Student: What surface of the target does this nanobody cover?

Tutor: It covers several strands and their neighbouring loops on the curli assembly protein CsgC, where hydrophobic side chains lie among polar and charged ones. All structures and binding effects here are computed, not measured.

Student: The target sequence is: MHFLNRYITVLFLVVFALFYGQVPQDKIKAKLEIEKVEGNVKVTGTAENLTDVLRSAAYRLSVIKNNNKSNNQSNNDQVGIFTLQPNELQKLSTSQVNIAEGDEVVVLLLFYDENKQIIAKDRVVLGEEKKKTM

The starting nanobody is: EVQLVESGGGLVQPGGSLTLSCAASGFTVSDYVMAWYRQAPGKKRELVAGINTDGSTVYMDSVKGRFTISRDNAKNSVYLQMNSLRAEDTAVYYCAAVTLRGSFEIYWGQGTLVTVSS

Modelled complex:
């Protein structure tokens, strides 16, 4: 068996694909949309099917809030399942979070296949951006 | 202990109907994402229909308009009404519960066979 030769071929293709945007993950795209609403932040999980076949997944939308003054942490999760037609984009769920002084909020959107493998993700950090003066 | 028991599978002619049932114990079905998956010989398991905790439903494209997932909280059960059955619907059908208790978990039933053949 030529497993080493196939590994070298796969490695070369991965490097080549970086120039053409190939991704080793499943071709469902997870994206977080962020919107400011009345002093809060509204985060929306979205999914887009980049393939020509119907795709489905389970998802988790996690909002993790830490306060650097009080050292408190909270975690809120939403879960669901979805299906997407080829090239369809769909809104999954929305969460609203208050961001006060000293808060750092990490929003994580994860997609899972039926074998509990992560097949797509997106991550956004809010409140961490204290002005970095260059 | 979480248990999912499917029933209602069998042999049916094309164009026929079946109702699959999934009786759950050890948890409340309205608190979980509940789904039906199927696996035909030599194929990957695929999502057929699901019902989220808020009651919203999803379907694979080839079953839309023919299949209906529903939830009966009083019987702690989930159903799949399958109408206008086709040969390509032949598969083992699995009930599943998706949970976030601590970690992401999928609980599977044992499956019930549906055969669509003349």
């Amino acid at each position: 068996m030529h497993f080493l030769n196939r590994y070298i071929t796969v490695l070369f293709l991965v490097v080549f694909a970086l120039f053409y945007g190939q991704v080793p993950q499943d071709k469902i795209k997870a994206k977080l949309e962020i919107e400011k609403v009345e002093g809060n932040v509204k985060v929306t999980g979205t999914a887009e099917n980049l393939t020509d076949v119907l795709r489905s997944a389970a998802y988790r939308l996690s909002v993790i809030k830490n306060n650097n003054k009080s050292n408190n942490q909270s975690n809120n999760d939403q879960v669901g399942i979805f299906t997407l037609q080829p090239n369809e984009l769909q809104k999954l769920s929305t969460s609203q979070v208050n961001i006060a002084e000293g808060d750092e909020v990490v929003v994580l959107l994860l997609f899972y296949d039926e074998n509990k493998q992560i097949i797509a993700k997106d991550r956004v950090v809010l409140g961490e951006e204290k002005k970095k003066t260059m | 202990e979480v248990q999912l028991v499917e029933s209602g599978g069998g042999l049916v002619q094309p164009g026929g109907s079946l109702t699959l049932s999934c009786a759950a114990s050890g948890f409340t079905v309205s608190d979980y994402v509940m789904a039906w998956y199927r696996q035909a010989p030599g194929k990957k398991r695929e999502l057929v229909a699901g019902i989220n905790t808020d009651g919203s439903t999803v379907y694979m494209d080839s079953v839309k308009g023919r299949f209906t997932i529903s939830r009966d909280n009083a019987k702690n059960s989930v159903y799949l009404q399958m109408n206008s059955l086709r040969a390509e619907d032949t598969a083992v059908y699995y009930c599943a519960a998706v949970t976030l208790r601590g970690s992401f978990e999928i609980y599977w039933g044992q499956g019930t066979l549906v055969t669509v053949s003349s």

With each chain numbered sequentially, not by an antibody scheme, what does N52A do in the binder's CDR2?

Tutor: N52 hydrogen-bonds to the backbone of target I81. Alanine ranks worse than the template, meaning the best design so far, and the variant has no reliable pose. Losing that hydrogen bond is the likely cost.

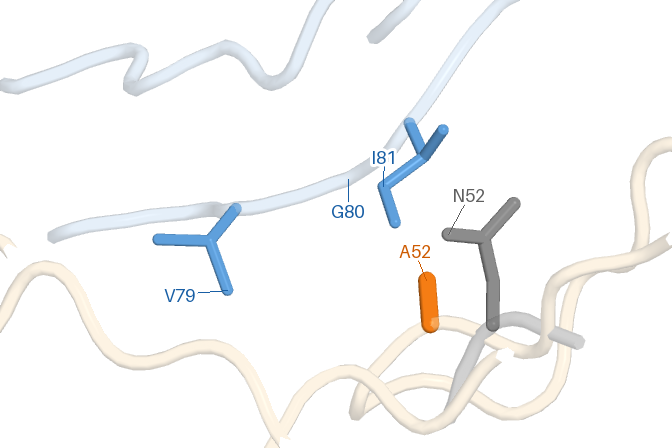
N52A near target V79, G80 and I81, with the old side chain gray, the new one orange and the target's residues blue. These views use one predicted model apiece and draw its polar contacts as dashes; a bond that most other predictions lack is treated as absent in the text.

Student: What about S103T in CDR3?

Tutor: S103 only grazes target R60. The change makes no appreciable difference in the prediction, so the template keeps serine. Threonine grazes R60 too, suggesting that its extra methyl finds little to do.

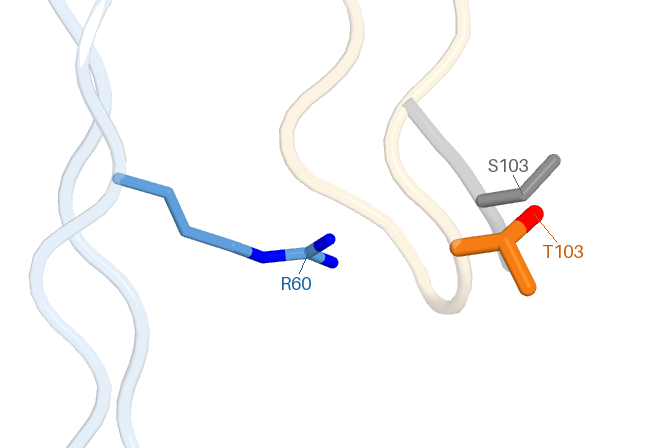
S103T beside target R60.

Student: How does N52S fare?

Tutor: It replaces the asparagine bonded to the backbone of target I81, and is expected to reduce affinity. No dependable pose emerges. Serine can form hydrogen bonds, but may be too short for this one.

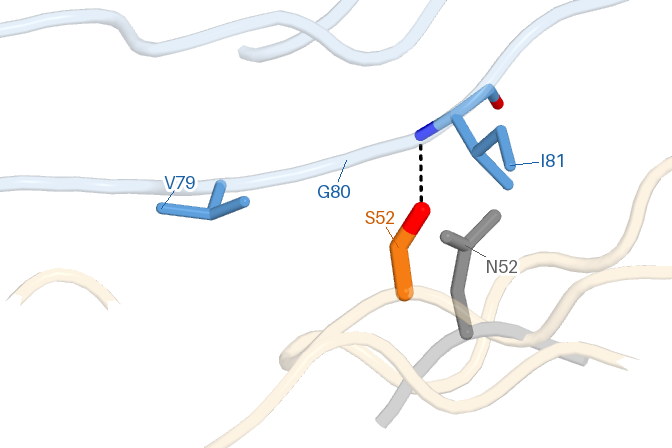
N52S near target V79, G80 and I81.

Student: And V58Y in CDR2?

Tutor: V58 rests against target I81. Tyrosine comes out behind in the prediction, with its placement uncertain. Its ring may need more room than the compact valine occupies.

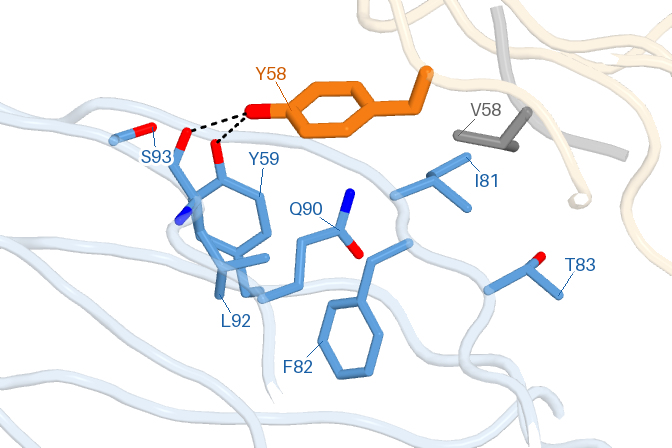
V58Y with nearby target residues, including I81, F82 and T83.

Student: What happens with F104W in CDR3?

Tutor: F104 sits against target A58 and Y112. Tryptophan underperforms in silico. Its contacts cannot be assigned with confidence, but the larger double ring may fit poorly where phenylalanine lies.

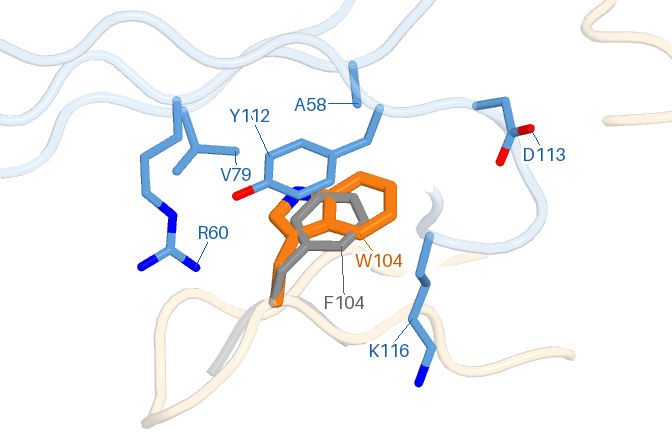
F104W among target residues including A58, Y112 and K116.

Student: What does G50Y do in CDR2?

Tutor: G50 makes only glancing contact with target I81. Tyrosine here is expected to hurt, and the binding arrangement is unresolved. Glycine has no side chain, so adding a ring could crowd the interface.

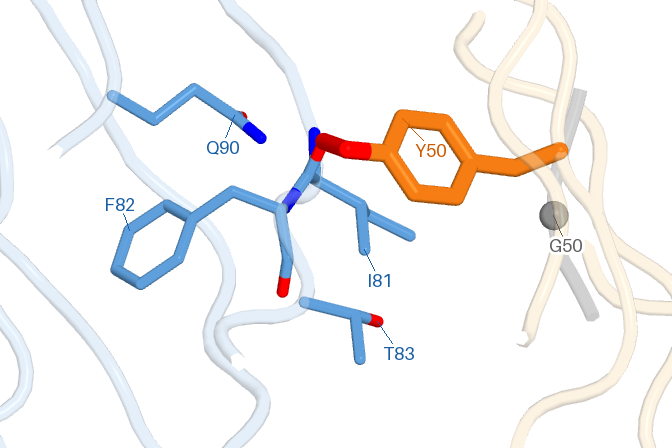
G50Y near target I81, F82, T83 and Q90.

Student: And I106P in CDR3?

Tutor: I106 lies against target E114 and K116. The proline variant ranks worse and lacks a trustworthy pose. Proline restricts the backbone and removes its amide hydrogen, which could distort the loop as well as sacrifice packing.

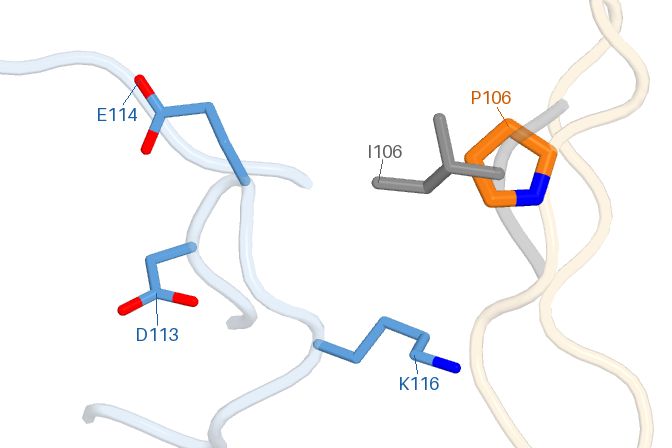
I106P beside target D113, E114 and K116.

Student: How about V98A, also in CDR3?

Tutor: V98 just brushes target V79. Alanine is expected to reduce affinity. There is no firm pose to explain why, though trimming the valine may leave a gap or weaken support for the loop.

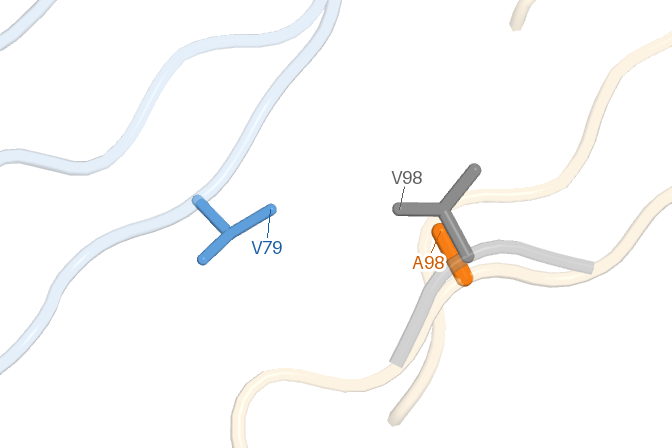
V98A beside target V79.

Student: What does the N52F trial show?

Tutor: The template's N52 bonds to the backbone of target I81. Phenylalanine comes out behind in the prediction, without a settled pose. Its ring cannot supply that hydrogen bond, and added bulk apparently does not compensate.

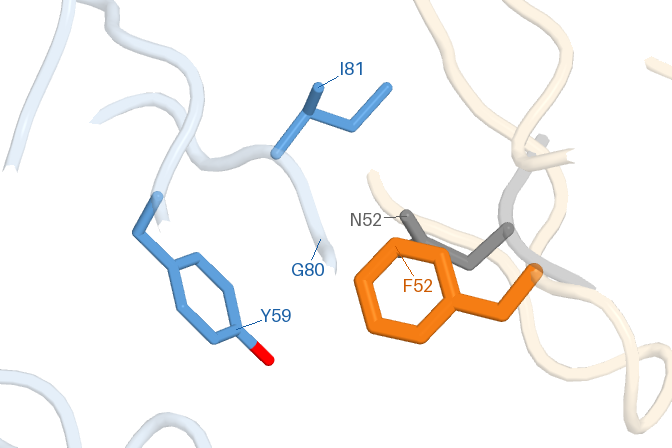
N52F near target Y59, G80 and I81.

Student: And G50M?

Tutor: This replaces the glycine that skims target I81. Methionine underperforms in silico, and its contacts remain uncertain. With both a flexible chain and a ring disfavored, space here is probably tight, or the backbone may need glycine's freedom.

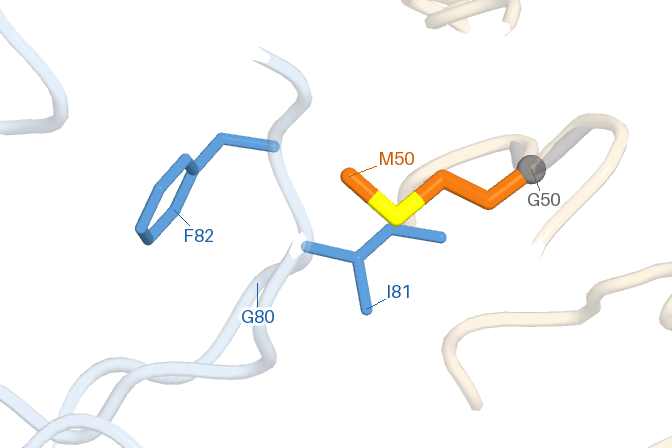
G50M laid onto the template's pose, near target G80, I81 and F82.

Student: What about E105I in CDR3?

Tutor: E105 forms a salt bridge with target K116. The change is expected to hurt. No convincing pose results, but isoleucine is uncharged, so the lost charge pairing is a plausible cause.

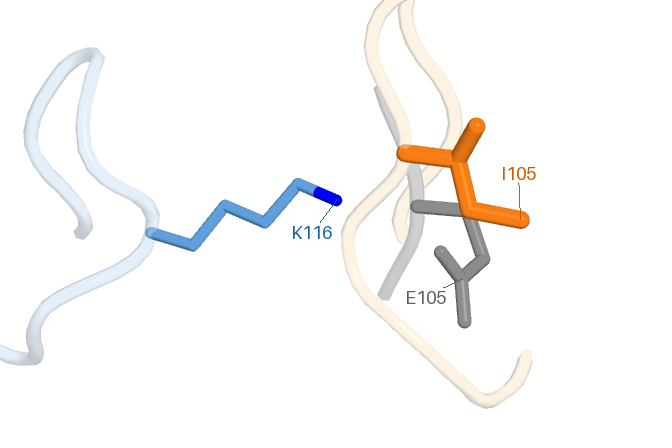
E105I beside target K116.

Student: How does T53R in CDR2 compare?

Tutor: T53 has no consistent contact with the target. Arginine ranks better, and T53R enters the template. R53 has no consistent contact either, although binder V58 now meets target F82. A subtle shift of CDR2 is possible, but the contacts give no direct explanation.

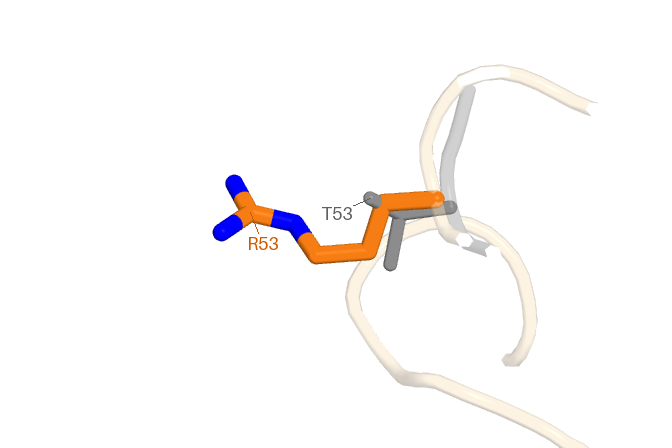
T53R, with no target residue close enough to be drawn.

Student: On that template, what does L100V do?

Tutor: L100, in CDR3, nestles against target R60, D77 and V79. Valine comes out far ahead in the prediction and is carried forward. It keeps the same partners, while binder F104 gains contact with target K116 and binder V98 eases away from target V79. The shorter, beta-branched side chain may let the whole loop seat better.

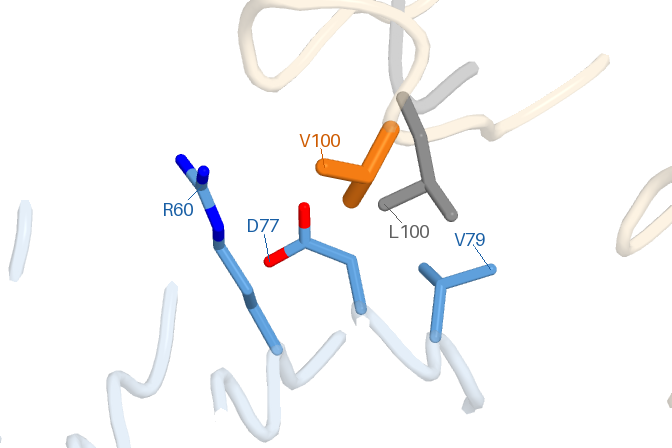
L100V against target R60, D77 and V79.

Student: With T53R/L100V in place, what about V98I?

Tutor: Binder V98 now only brushes target A58 and V79. Isoleucine is expected to enhance affinity, so it joins the template. It packs against target A58, probably because its extra carbon spans a small gap. That fits alanine's poorer showing on the earlier template.

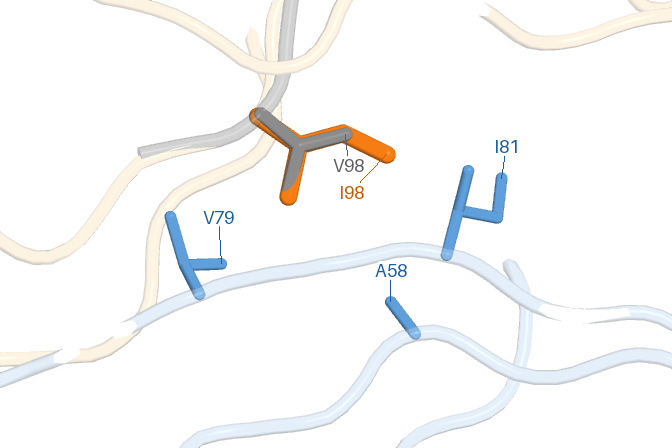
V98I near target A58, V79 and I81.

Student: And N52M?

Tutor: N52 still bonds to the backbone of target I81. Methionine ranks worse, so asparagine stays. M52 lies against target G80 and I81, and binder Y59 gains a backbone hydrogen bond to target T83. However, binder V33 loses its packing with target G80, as does binder I98 with target A58. As with the other replacements here, nothing seems to make up for asparagine's hydrogen bond.

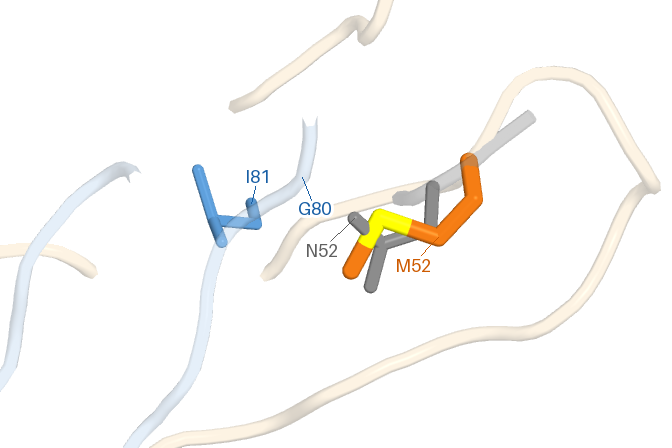
N52M beside target G80 and I81.

Student: Which design is best overall?

Tutor: T53R/V98I/L100V ranks far better than the start and has a confidently predicted interface. Its sequence is: EVQLVESGGGLVQPGGSLTLSCAASGFTVSDYVMAWYRQAPGKKRELVAGINRDGSTVYMDSVKGRFTISRDNAKNSVYLQMNSLRAEDTAVYYCAAITVRGSFEIYWGQGTLVTVSS

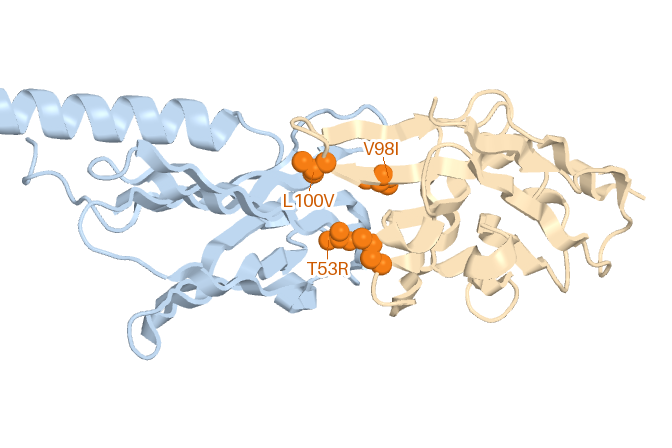
The final complex, with the target pale blue, the binder pale orange and the T53R/V98I/L100V side chains as orange spheres.

Student: So what does this target want from a binder?

Tutor: The predictions favor close hydrophobic packing on the strands, supported by specific polar contacts. Binder V33, L47 and V58 together cover the target from V79 to T83, while N52 bonds to the backbone of I81. In CDR3, they favor isoleucine at 98 to reach target A58, a compact valine at 100 against target R60, D77 and V79, and phenylalanine at 104 against target A58, Y112 and K116.

At the target's E114 and K116 loop, binder E105 supplies a negative charge for the lysine, with I106, Y37 and W108 packing alongside. Binder D61 also hydrogen-bonds to target Q85, and the G102 backbone to target R60, though neither position is varied. Arginine at 53 is favored for unclear reasons.

On the binder, the predictions argue against replacing N52, putting bulky side chains at 50 or 58, enlarging F104, shrinking 98, swapping E105 for a hydrophobic residue, or placing proline at 106.